A site made largely of loops poses an awkward chemical problem. Exposed backbone groups need hydrogen-bond partners to replace the water they lose, charged side chains need compensation, and the small hydrophobic patches between them need covering. The site on this target, a 5'-deoxynucleotidase from a Candidatus Woesearchaeota archaeon, mixes all three across its loops and adjoining helices.

The target's sequence is: MNLLKFFNDVGKLKTLKRAGWVLRGIKNAESVAEHSYRTAVLAMAIADKLDLQKKEKLRLIEMALIHDLGEAYVGDIVPEQNIPKKKKHLLEKKAQKKIFANLQNGKYYFKLWLEYENNKTKVSKLLHQLDKLEMVIQSLEYQKQHKAKKFDEFIESAREKIVDKEIKKLLERLLLKR

The starting design is a helical minibinder of 75 residues: MIEEKLERIREIVRAFKRGKIQGDAQYEFYKALRRIFIEGTEEDKERLRKIVLKSGYYRLQFIYYPVKKQVKREQ

The predicted pose of the binder on its target:
């Protein structure tokens, strides 16, 4: 266990840019840490909107904070790479396990990440949708700065994934205001 | 110009391997890749491939392959 090593691993996300934006020619793209921060803020707000129990709200916020930590070692994997889901999962799993091995309560957080990846629980299903909503918010912000670029595929991906009634209302309001 | 881009890519690969990523290195890597794929000879592209793939560093391959595909589609 080495808490400073854990902090240093987390810090790598501050300089790691989201590959999806880099691949679209976005200079100074958002970091993975910035994405994770706003996703956690969305989780906090949505948990209150949906009147989740305190335990569920805590898990949702924690899940948002840790869901992309494995990218500190693997990097942001994009769909264009055609990597099999099983191999992607194994790479991310090894990274997450390595990172949480330095944390006293690391077993809890590793299981929380597994819950996210398995996408079977209420909390995990909400977070996957909030991840897409954050991506849409970011794409619309970039659209304003880069009027010639098109981000329609991010919007379509979110429409396919977002099924929660309240999150869907927010998505549609964002799209009307663009 | 291509030789300068190949050297910049070597620098970025070394920085990534050491965990000392700074500035907008991923964007610079993206731009250098595009320049080489668009303007480079087949020999230049083979040198690029060896630099990136011999690194063994997955992060850089996750940018390399999509950019290669992008440029191929644009041609």
């Amino acid at each position: 266990m080495n808490l400073l090593k854990f902090f240093n691993d987390v810090g790598k996300l501050k300089t790691l840019k989201r590959a999806g934006w880099v691949l679209r020619g976005i200079k100074n793209a958002e970091s993975v840490a910035e994405h994770s921060y706003r996703t956690a803020v969305l989780a906090m707000a949505i948990a209150d909107k949906l009147d989740l129990q305190k335990k569920e709200k805590l898990r949702l916020i924690e899940m948002a904070l840790i869901h992309d930590l494995g990218e500190a070692y693997v990097g942001d994997i994009v769909p264009e790479q055609n990597i099999p889901k099983k191999k992607k999962h194994l790479l991310e799993k090894k990274a997450q396990k390595k990172i949480f091995a330095n944390l006293q309560n690391g077993k809890y957080y590793f299981k929380l990440w597994l819950e996210y990846e398995n996408n079977k629980t209420k909390v995990s299903k909400l977070l996957h949708q909030l991840d897409k909503l954050e991506m849409v918010i970011q794409s619309l912000e970039y659209q304003k700065q880069h009027k010639a670029k098109k981000f329609d595929e991010f919007i379509e991906s979110a429409r396919e994934k977002i099924v929660d009634k309240e999150i869907k209302k927010l998505l549609e309001r964002l799209l009307l205001k663009r | 110009m291509i030789e300068e881009k190949l050297e910049r890519i070597r620098e970025i690969v070394r920085a990534f391997k050491r965990g000392k990523i700074q500035g907008d290195a991923q964007y610079e890597f993206y731009k250098a890749l595009r320049r080489i794929f668009i303007e480079g000879t087949e020999e230049d592209k083979e040198r690029l491939r060896k630099i990136v793939l011999k690194s063994g560093y997955y992060r850089l391959q996750f940018i390399y392959y999509p950019v290669k595909k992008q440029v191929k589609r644009e041609q």

Every structure and binding outcome here comes from prediction, and nothing has been measured.

At the start, the binder's loop residue D24 and helix 2 residues Q26, Y27 and Y30 face the target between K17 and N28. On the binder's helix 4, R59 and F62 reach the target stretch from A72 to I83, while P66 and Q70 meet target L23. Each variant is made from the baseline, the best design up to that point, and compared with it.

What happens with Q26T/R59Q/F62V/P66F? The modelled interface deteriorates sharply. In the baseline, binder Q26 and R59 hydrogen-bond to the backbone of target K17 and A72, respectively, and binder F62 lies against target V74, I77, Q81 and I83. All three become shorter, while position 66 gains a bulky ring. Lost reach is a plausible cause, but the variant cannot be placed reliably, so its contacts are unknown.

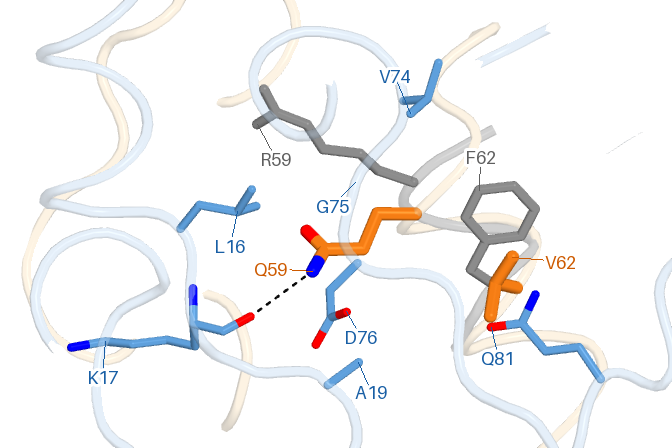
R59Q and F62V are shown with old side chains in gray, new ones in orange, and target residues including L16, V74 and Q81 in blue. Each close-up shows one of several predicted models, with close polar atoms joined by dashes; the text counts only contacts that most of the models share.

How does Q26L/R59Y/F62P/I63F fare? It is far inferior by the score. Leucine cannot reproduce the side-chain hydrogen bond from binder Q26 to target K17, and proline removes both the ring and the backbone NH at binder position 62, possibly distorting helix 4. With no dependable arrangement predicted, neither can be singled out.

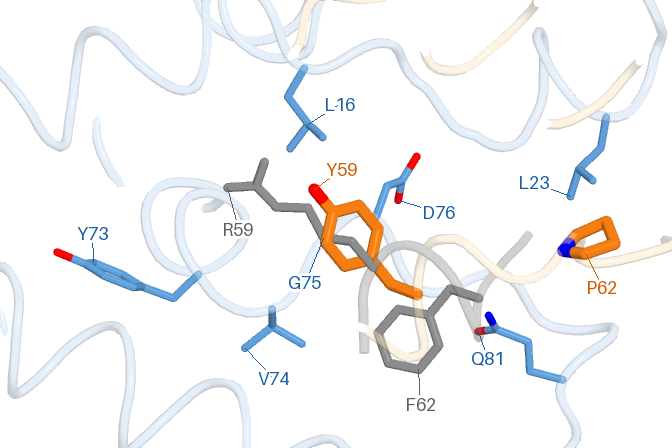
R59Y and F62P are overlaid on the baseline pose near target L16, Y73 and V74.

What does G23L/Y58K/R59K/F62I do? The modelled interface suffers a large deterioration. Helix 4 gives up two aromatic rings: Y58, which rests on target L91, and F62, which covers target V74 and I77. Replacing the binder's loop glycine may also restrict its backbone. The variant's position is too uncertain to show what its K59 does.

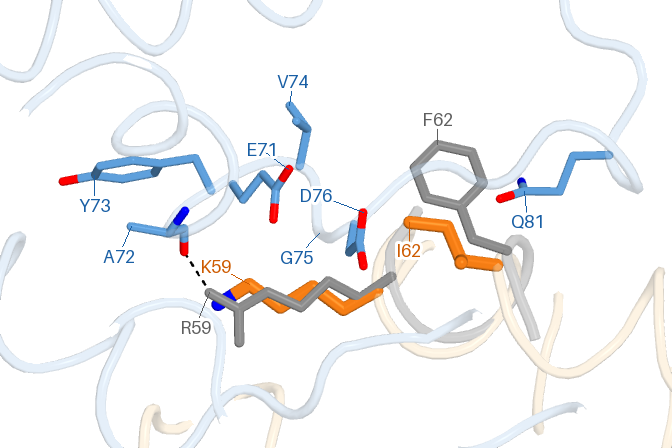
F62I and R59K appear with target E71, A72, V74 and Q81.

And D24R/Y27L/Q61R/Q70R? By the score, it is greatly inferior. Binder D24 and Q70 originally hydrogen-bond to the backbone of target N28 and L23, and binder Y27 lies along target G25, I26 and K27. Long, positive arginines may sit poorly near the target's lysines, and leucine lacks tyrosine's flat face, though no trustworthy complex emerges to check either idea.

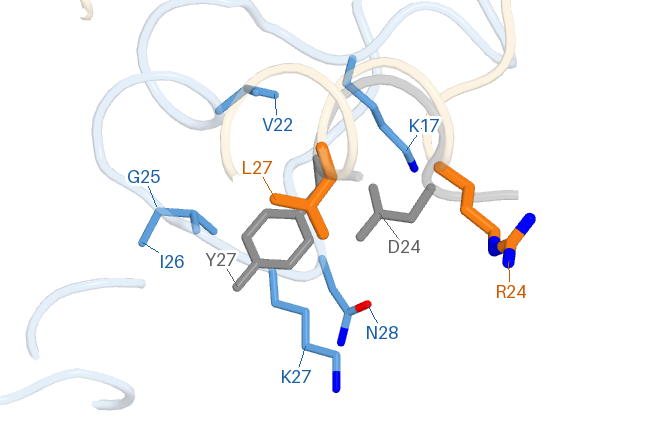
Y27L and D24R are drawn beside target G25, I26, K27 and N28.

Where does I21V/D24F/R59N/I63T land? It falls far below the baseline by the score. Binder I21 and I63 only graze the target, so the likelier losses are at D24 and R59. Phenylalanine has no side-chain group to bond with target N28, and asparagine may be too short to reach target A72. The prediction leaves the binder's placement unresolved.

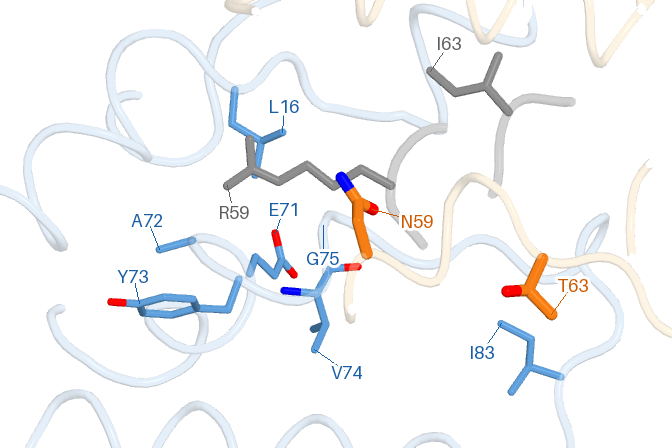
R59N and I63T are shown with target L16, A72, V74 and I83.

What comes of I12V/D24N/R59Q/F62Y? The modelled interface deteriorates. Binder Y62 keeps the contacts of the phenylalanine, and V12, in helix 1, stays off the target. However, binder N24 loses the hydrogen bond to target N28, while binder Q59 leaves target L16 and A72 and bonds to the backbone of Y73. Those polar changes seem the more likely cost.

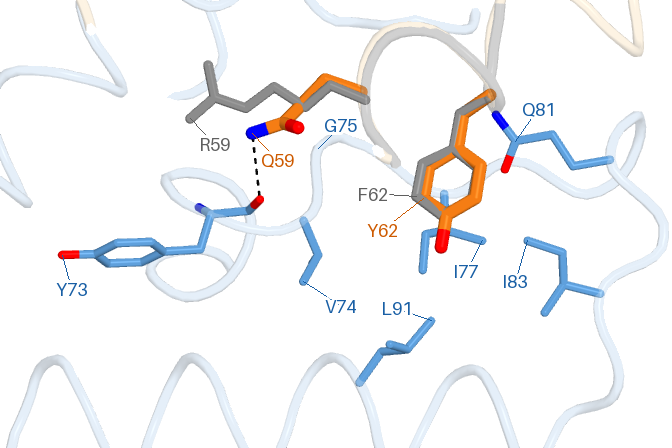
F62Y and R59Q appear among target Y73, V74, G75, I77 and Q81.

How about Q26V/Y30L/F62I/Q70E? This variant is heavily inferior by the score. Valine removes the amide that bonds to target K17, and aliphatic chains replace the rings lying over target V22 and L23 and over V74 and I77. Both sides of the interface change together, which may be why the model finds no convincing fit.

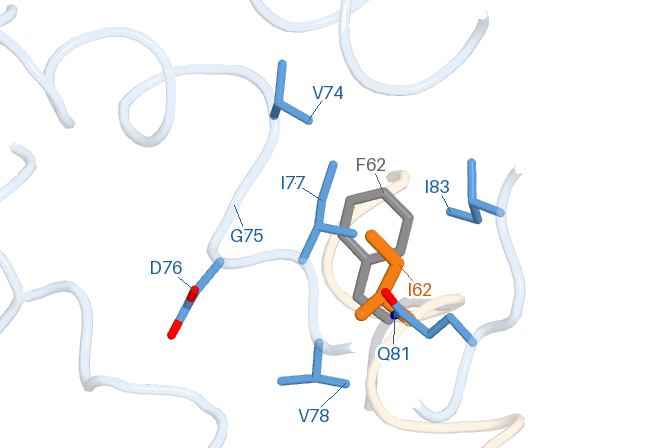
F62I is superimposed on the baseline pose beside target V74, I77, Q81 and I83.

What is the effect of Y30L/Y58N/R59H/F62R? The modelled interface holds roughly level, and the starting design remains the baseline. The binder shifts: its H59 hydrogen-bonds to both the backbone and the side chain of target E71, and its R62 forms a salt bridge with that glutamate. Binder L30 still covers target V22 and L23, but N58 leaves target L91, and binder Q70 loses its hydrogen bond. Engaging target E71 may offset those losses.

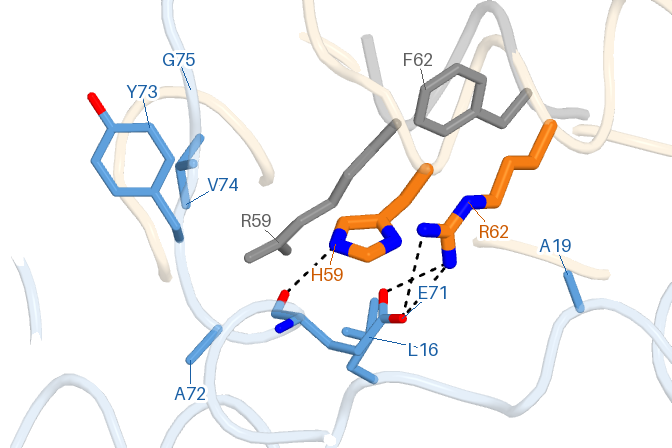
R59H and F62R are shown with target L16, A19, E71 and V74.

How does I21L/D24L/R59S/F62M compare? The modelled interface deteriorates severely. Binder M62 retains much of the ring's footprint but misses target V74, and the small S59 merely brushes target V74 and G75. The hydrogen bonds to target A72 and N28 both disappear, with binder L24 leaning on target K27 instead. Nonpolar contact apparently does not repay what is lost.

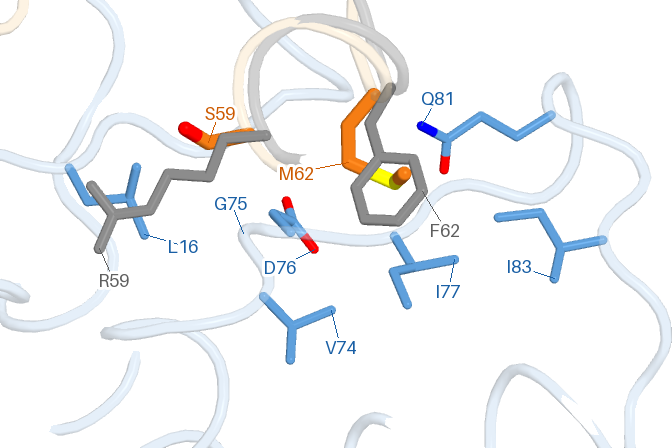
F62M and R59S are drawn near target V74, G75, I77 and Q81.

What follows from I21T/Q26A/Y30W/K69L? The result is much inferior by the score. Alanine strips away the binder side chain that bonds to target K17 and touches V22, while tryptophan may be too large for the place binder Y30 occupies against target V22, L23 and G25. Both explanations are tentative, since the complex is poorly defined.

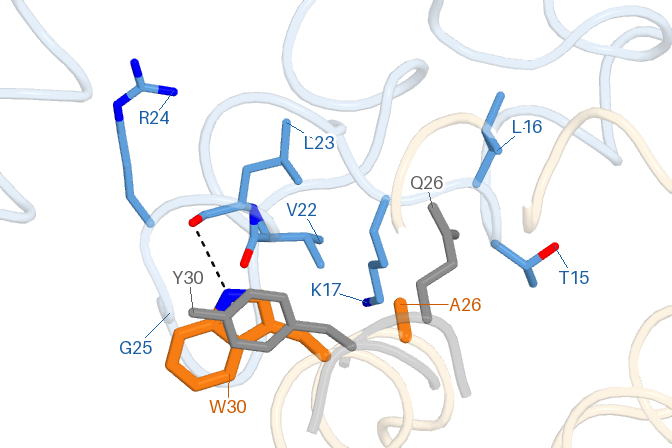
Y30W and Q26A appear beside target K17, V22, L23 and G25.

What about D24W/R59H/F62K/P66M? A steep deterioration of the modelled interface follows. Histidine at 59 with a positive residue at 62 resembles the pair that reaches target E71 in Y30L/Y58N/R59H/F62R, yet here the binder finds no reliable seat. Lysine may not stand in for arginine, or the trouble may lie in losing the bond to target N28 or the proline beside target L23.

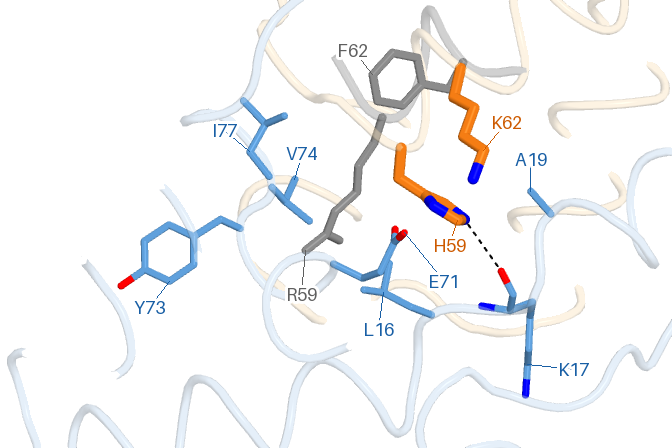
R59H and F62K are shown with target L16, E71, Y73 and V74.

How does the design respond to Q26N/Y27L/I63L/Q70A? It becomes far inferior by the score. Asparagine keeps the amide of binder Q26 but is one carbon shorter, which could put the backbone of target K17 out of reach. The ring along target G25 to K27 and the amide bonded to target L23 also go. The new contacts cannot be read with confidence.

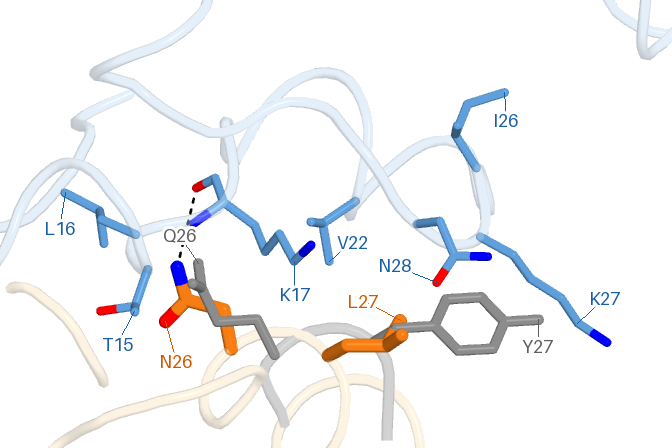
Q26N and Y27L are drawn with target K17, V22, I26 and K27.

What does Y30K/Q61R/K69M/Q70F bring? The modelled interface deteriorates greatly. Binder Q61 and K69 are peripheral, so suspicion falls on the other two positions. Lysine puts a charge where binder Y30 covers the hydrophobic target residues V22 and L23, and phenylalanine cannot make the hydrogen bond of binder Q70. No well-defined complex is available to confirm this.

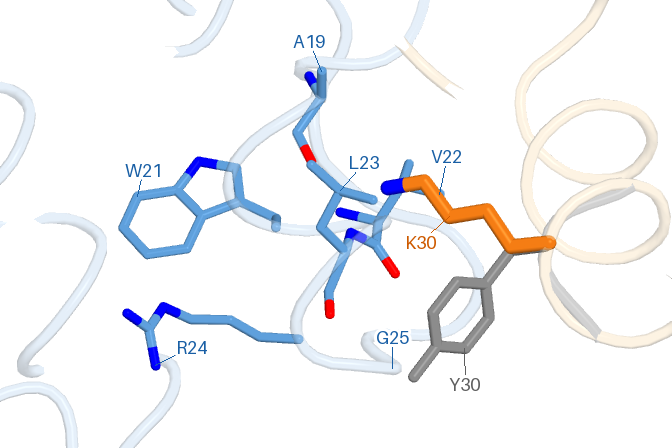
Y30K is overlaid on the baseline pose near target V22, L23, R24 and G25.

Where does D24E/Y30M/Y58S/F62N stand? It is inferior by the score. Binder E24 gains a salt bridge with target K27, and binder N62 bonds to the backbone of target D76. But three rings are gone: M30 touches only target V22, S58 makes no lasting contact, and N62 abandons target V74 and I77. The new polar links seem too little to replace that packing.

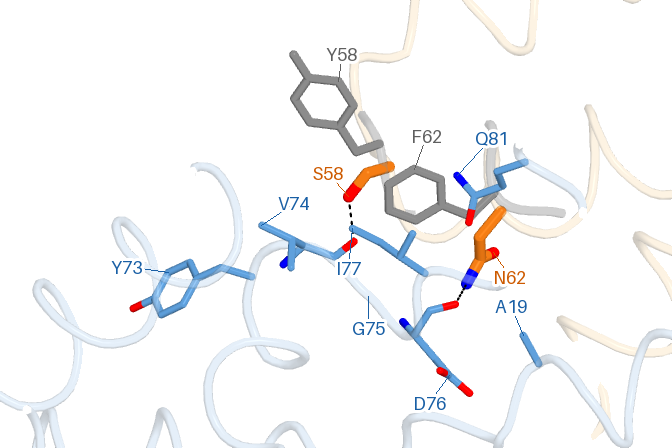
F62N and Y58S appear with target V74, D76, I77 and Q81.

What happens with A15M/G19N/Y57L/P66E? The modelled interface improves, and this variant becomes the baseline. In the binder's loops, N19 reaches target K12 where glycine has no stable contact, and L57 skims target G75. Binder E66 keeps target L23 but leaves E80 and Q81, while M15, in helix 1, stays clear of the target.

The binder also shifts. Its R59 trades target A72 and G75 for a salt bridge with E71, its Y58 meets target K88, and its F62 settles on target A19. This rearrangement may explain the gain, though no single substitution can be credited.

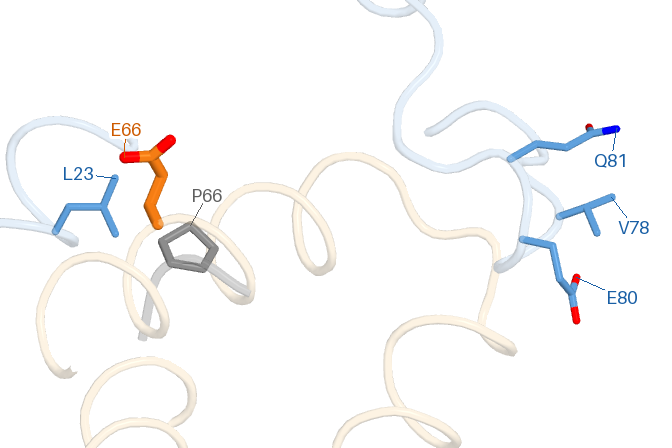
P66E is shown beside target L23, V78, E80 and Q81.

How does Y30I/Y58F/R59A/Q61L fare? Against the new baseline, it is far inferior by the score. Alanine cannot supply the salt bridge or backbone hydrogen bond that binder R59 now makes with target E71, and isoleucine removes the ring over target V22 and L23. Either loss could contribute to the variant's uncertain placement.

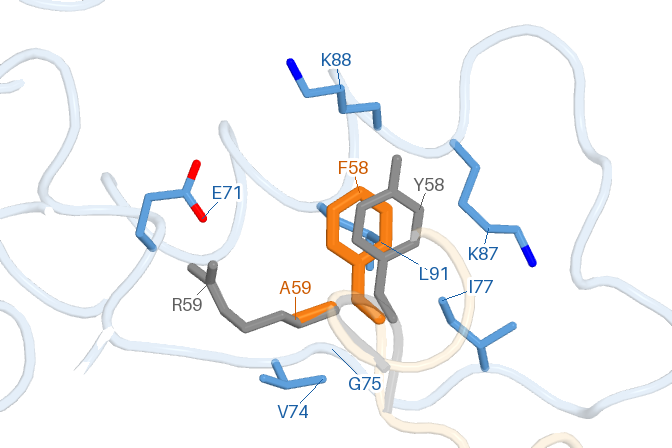
Y58F and R59A are superimposed on the baseline pose with target E71, V74 and K88.

And F16V/N19D/Y30F/F62Y? The modelled interface deteriorates. Binder D19 adds a salt bridge with target K12, and binder F30 keeps the tyrosine's contacts. On the other hand, binder Y62 loses target A19, and V16, in helix 1, loses a light touch on target L16. These modest changes do not clearly explain the result.

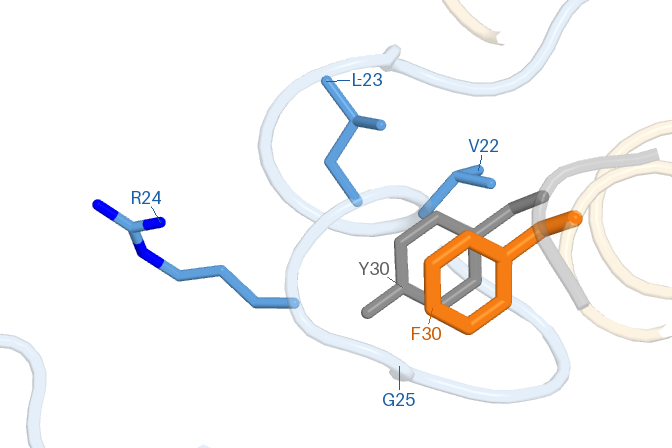
Y30F is drawn against target V22, L23, R24 and G25.

What does R8K/Q22E/R35A/R59K do? It is superior by the score, and all four substitutions are carried forward. Only position 59 contacts the target steadily. Lysine there keeps the salt bridge with target E71 and lies against E71 and V74, giving up arginine's backbone bond and its contact with target L16. Nearby, binder F16 now meets target V74, and binder N19 bonds to the backbone of target A72 and V74. The slimmer lysine may let the binder's loop approach, although the other substitutions could act indirectly.

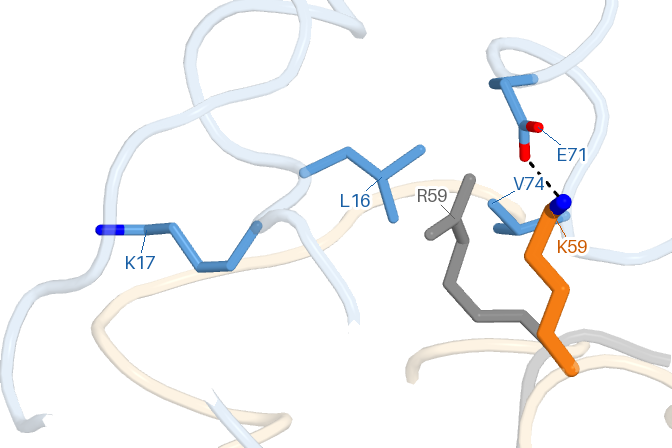
R59K is shown with target L16, K17, E71 and V74.

The best design overall combines A15M/G19N/Y57L/P66E with R8K/Q22E/R35A/R59K. It is far superior to the start by the score, and its interface is predicted with confidence.

Its sequence is: MIEEKLEKIREIVRMFKRNKIEGDAQYEFYKALRAIFIEGTEEDKERLRKIVLKSGLYKLQFIYYEVKKQVKREQ

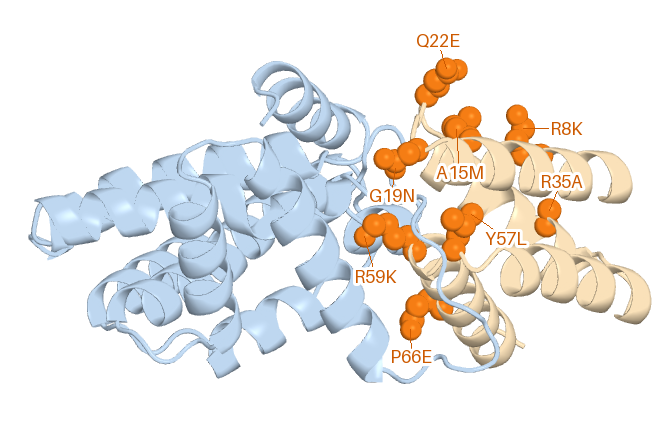
The whole final complex is shown with the target in pale blue, the binder in pale orange, and side chains that differ from the start as orange spheres.

The predictions favor a binder that satisfies this target's exposed backbone with well-placed polar groups. In the final model, binder N19 bonds to target A72, V74 and G75, and binder D24, Q26 and Q70 bond to target N28, K17 and L23, respectively. The binder's own backbone joins in, at I21 with target T15 and at G56 with target V78.

Around these bonds, the models favor aromatic cover: binder Y27 along target G25 to K27, Y30 over target V22 and L23, F62 on target A19 and L23, F16 on target V74, and Y58 against target V78 and K88. They also favor a long, positive side chain at binder position 59 facing target E71. Context matters there, since R59K also appears in a far inferior variant of the starting design.

Because every variant carries several substitutions, the warnings are patterns rather than isolated effects. The predictions disfavor replacing binder D24, Q26, Y27 or Q70, shrinking position 59 to serine or alanine, and, in most cases, removing several rings at once. An extra salt bridge to target K12 or K27 does not rescue the variants that gain it, so the safer bet is to add polar contacts while keeping the hydrophobic patches covered.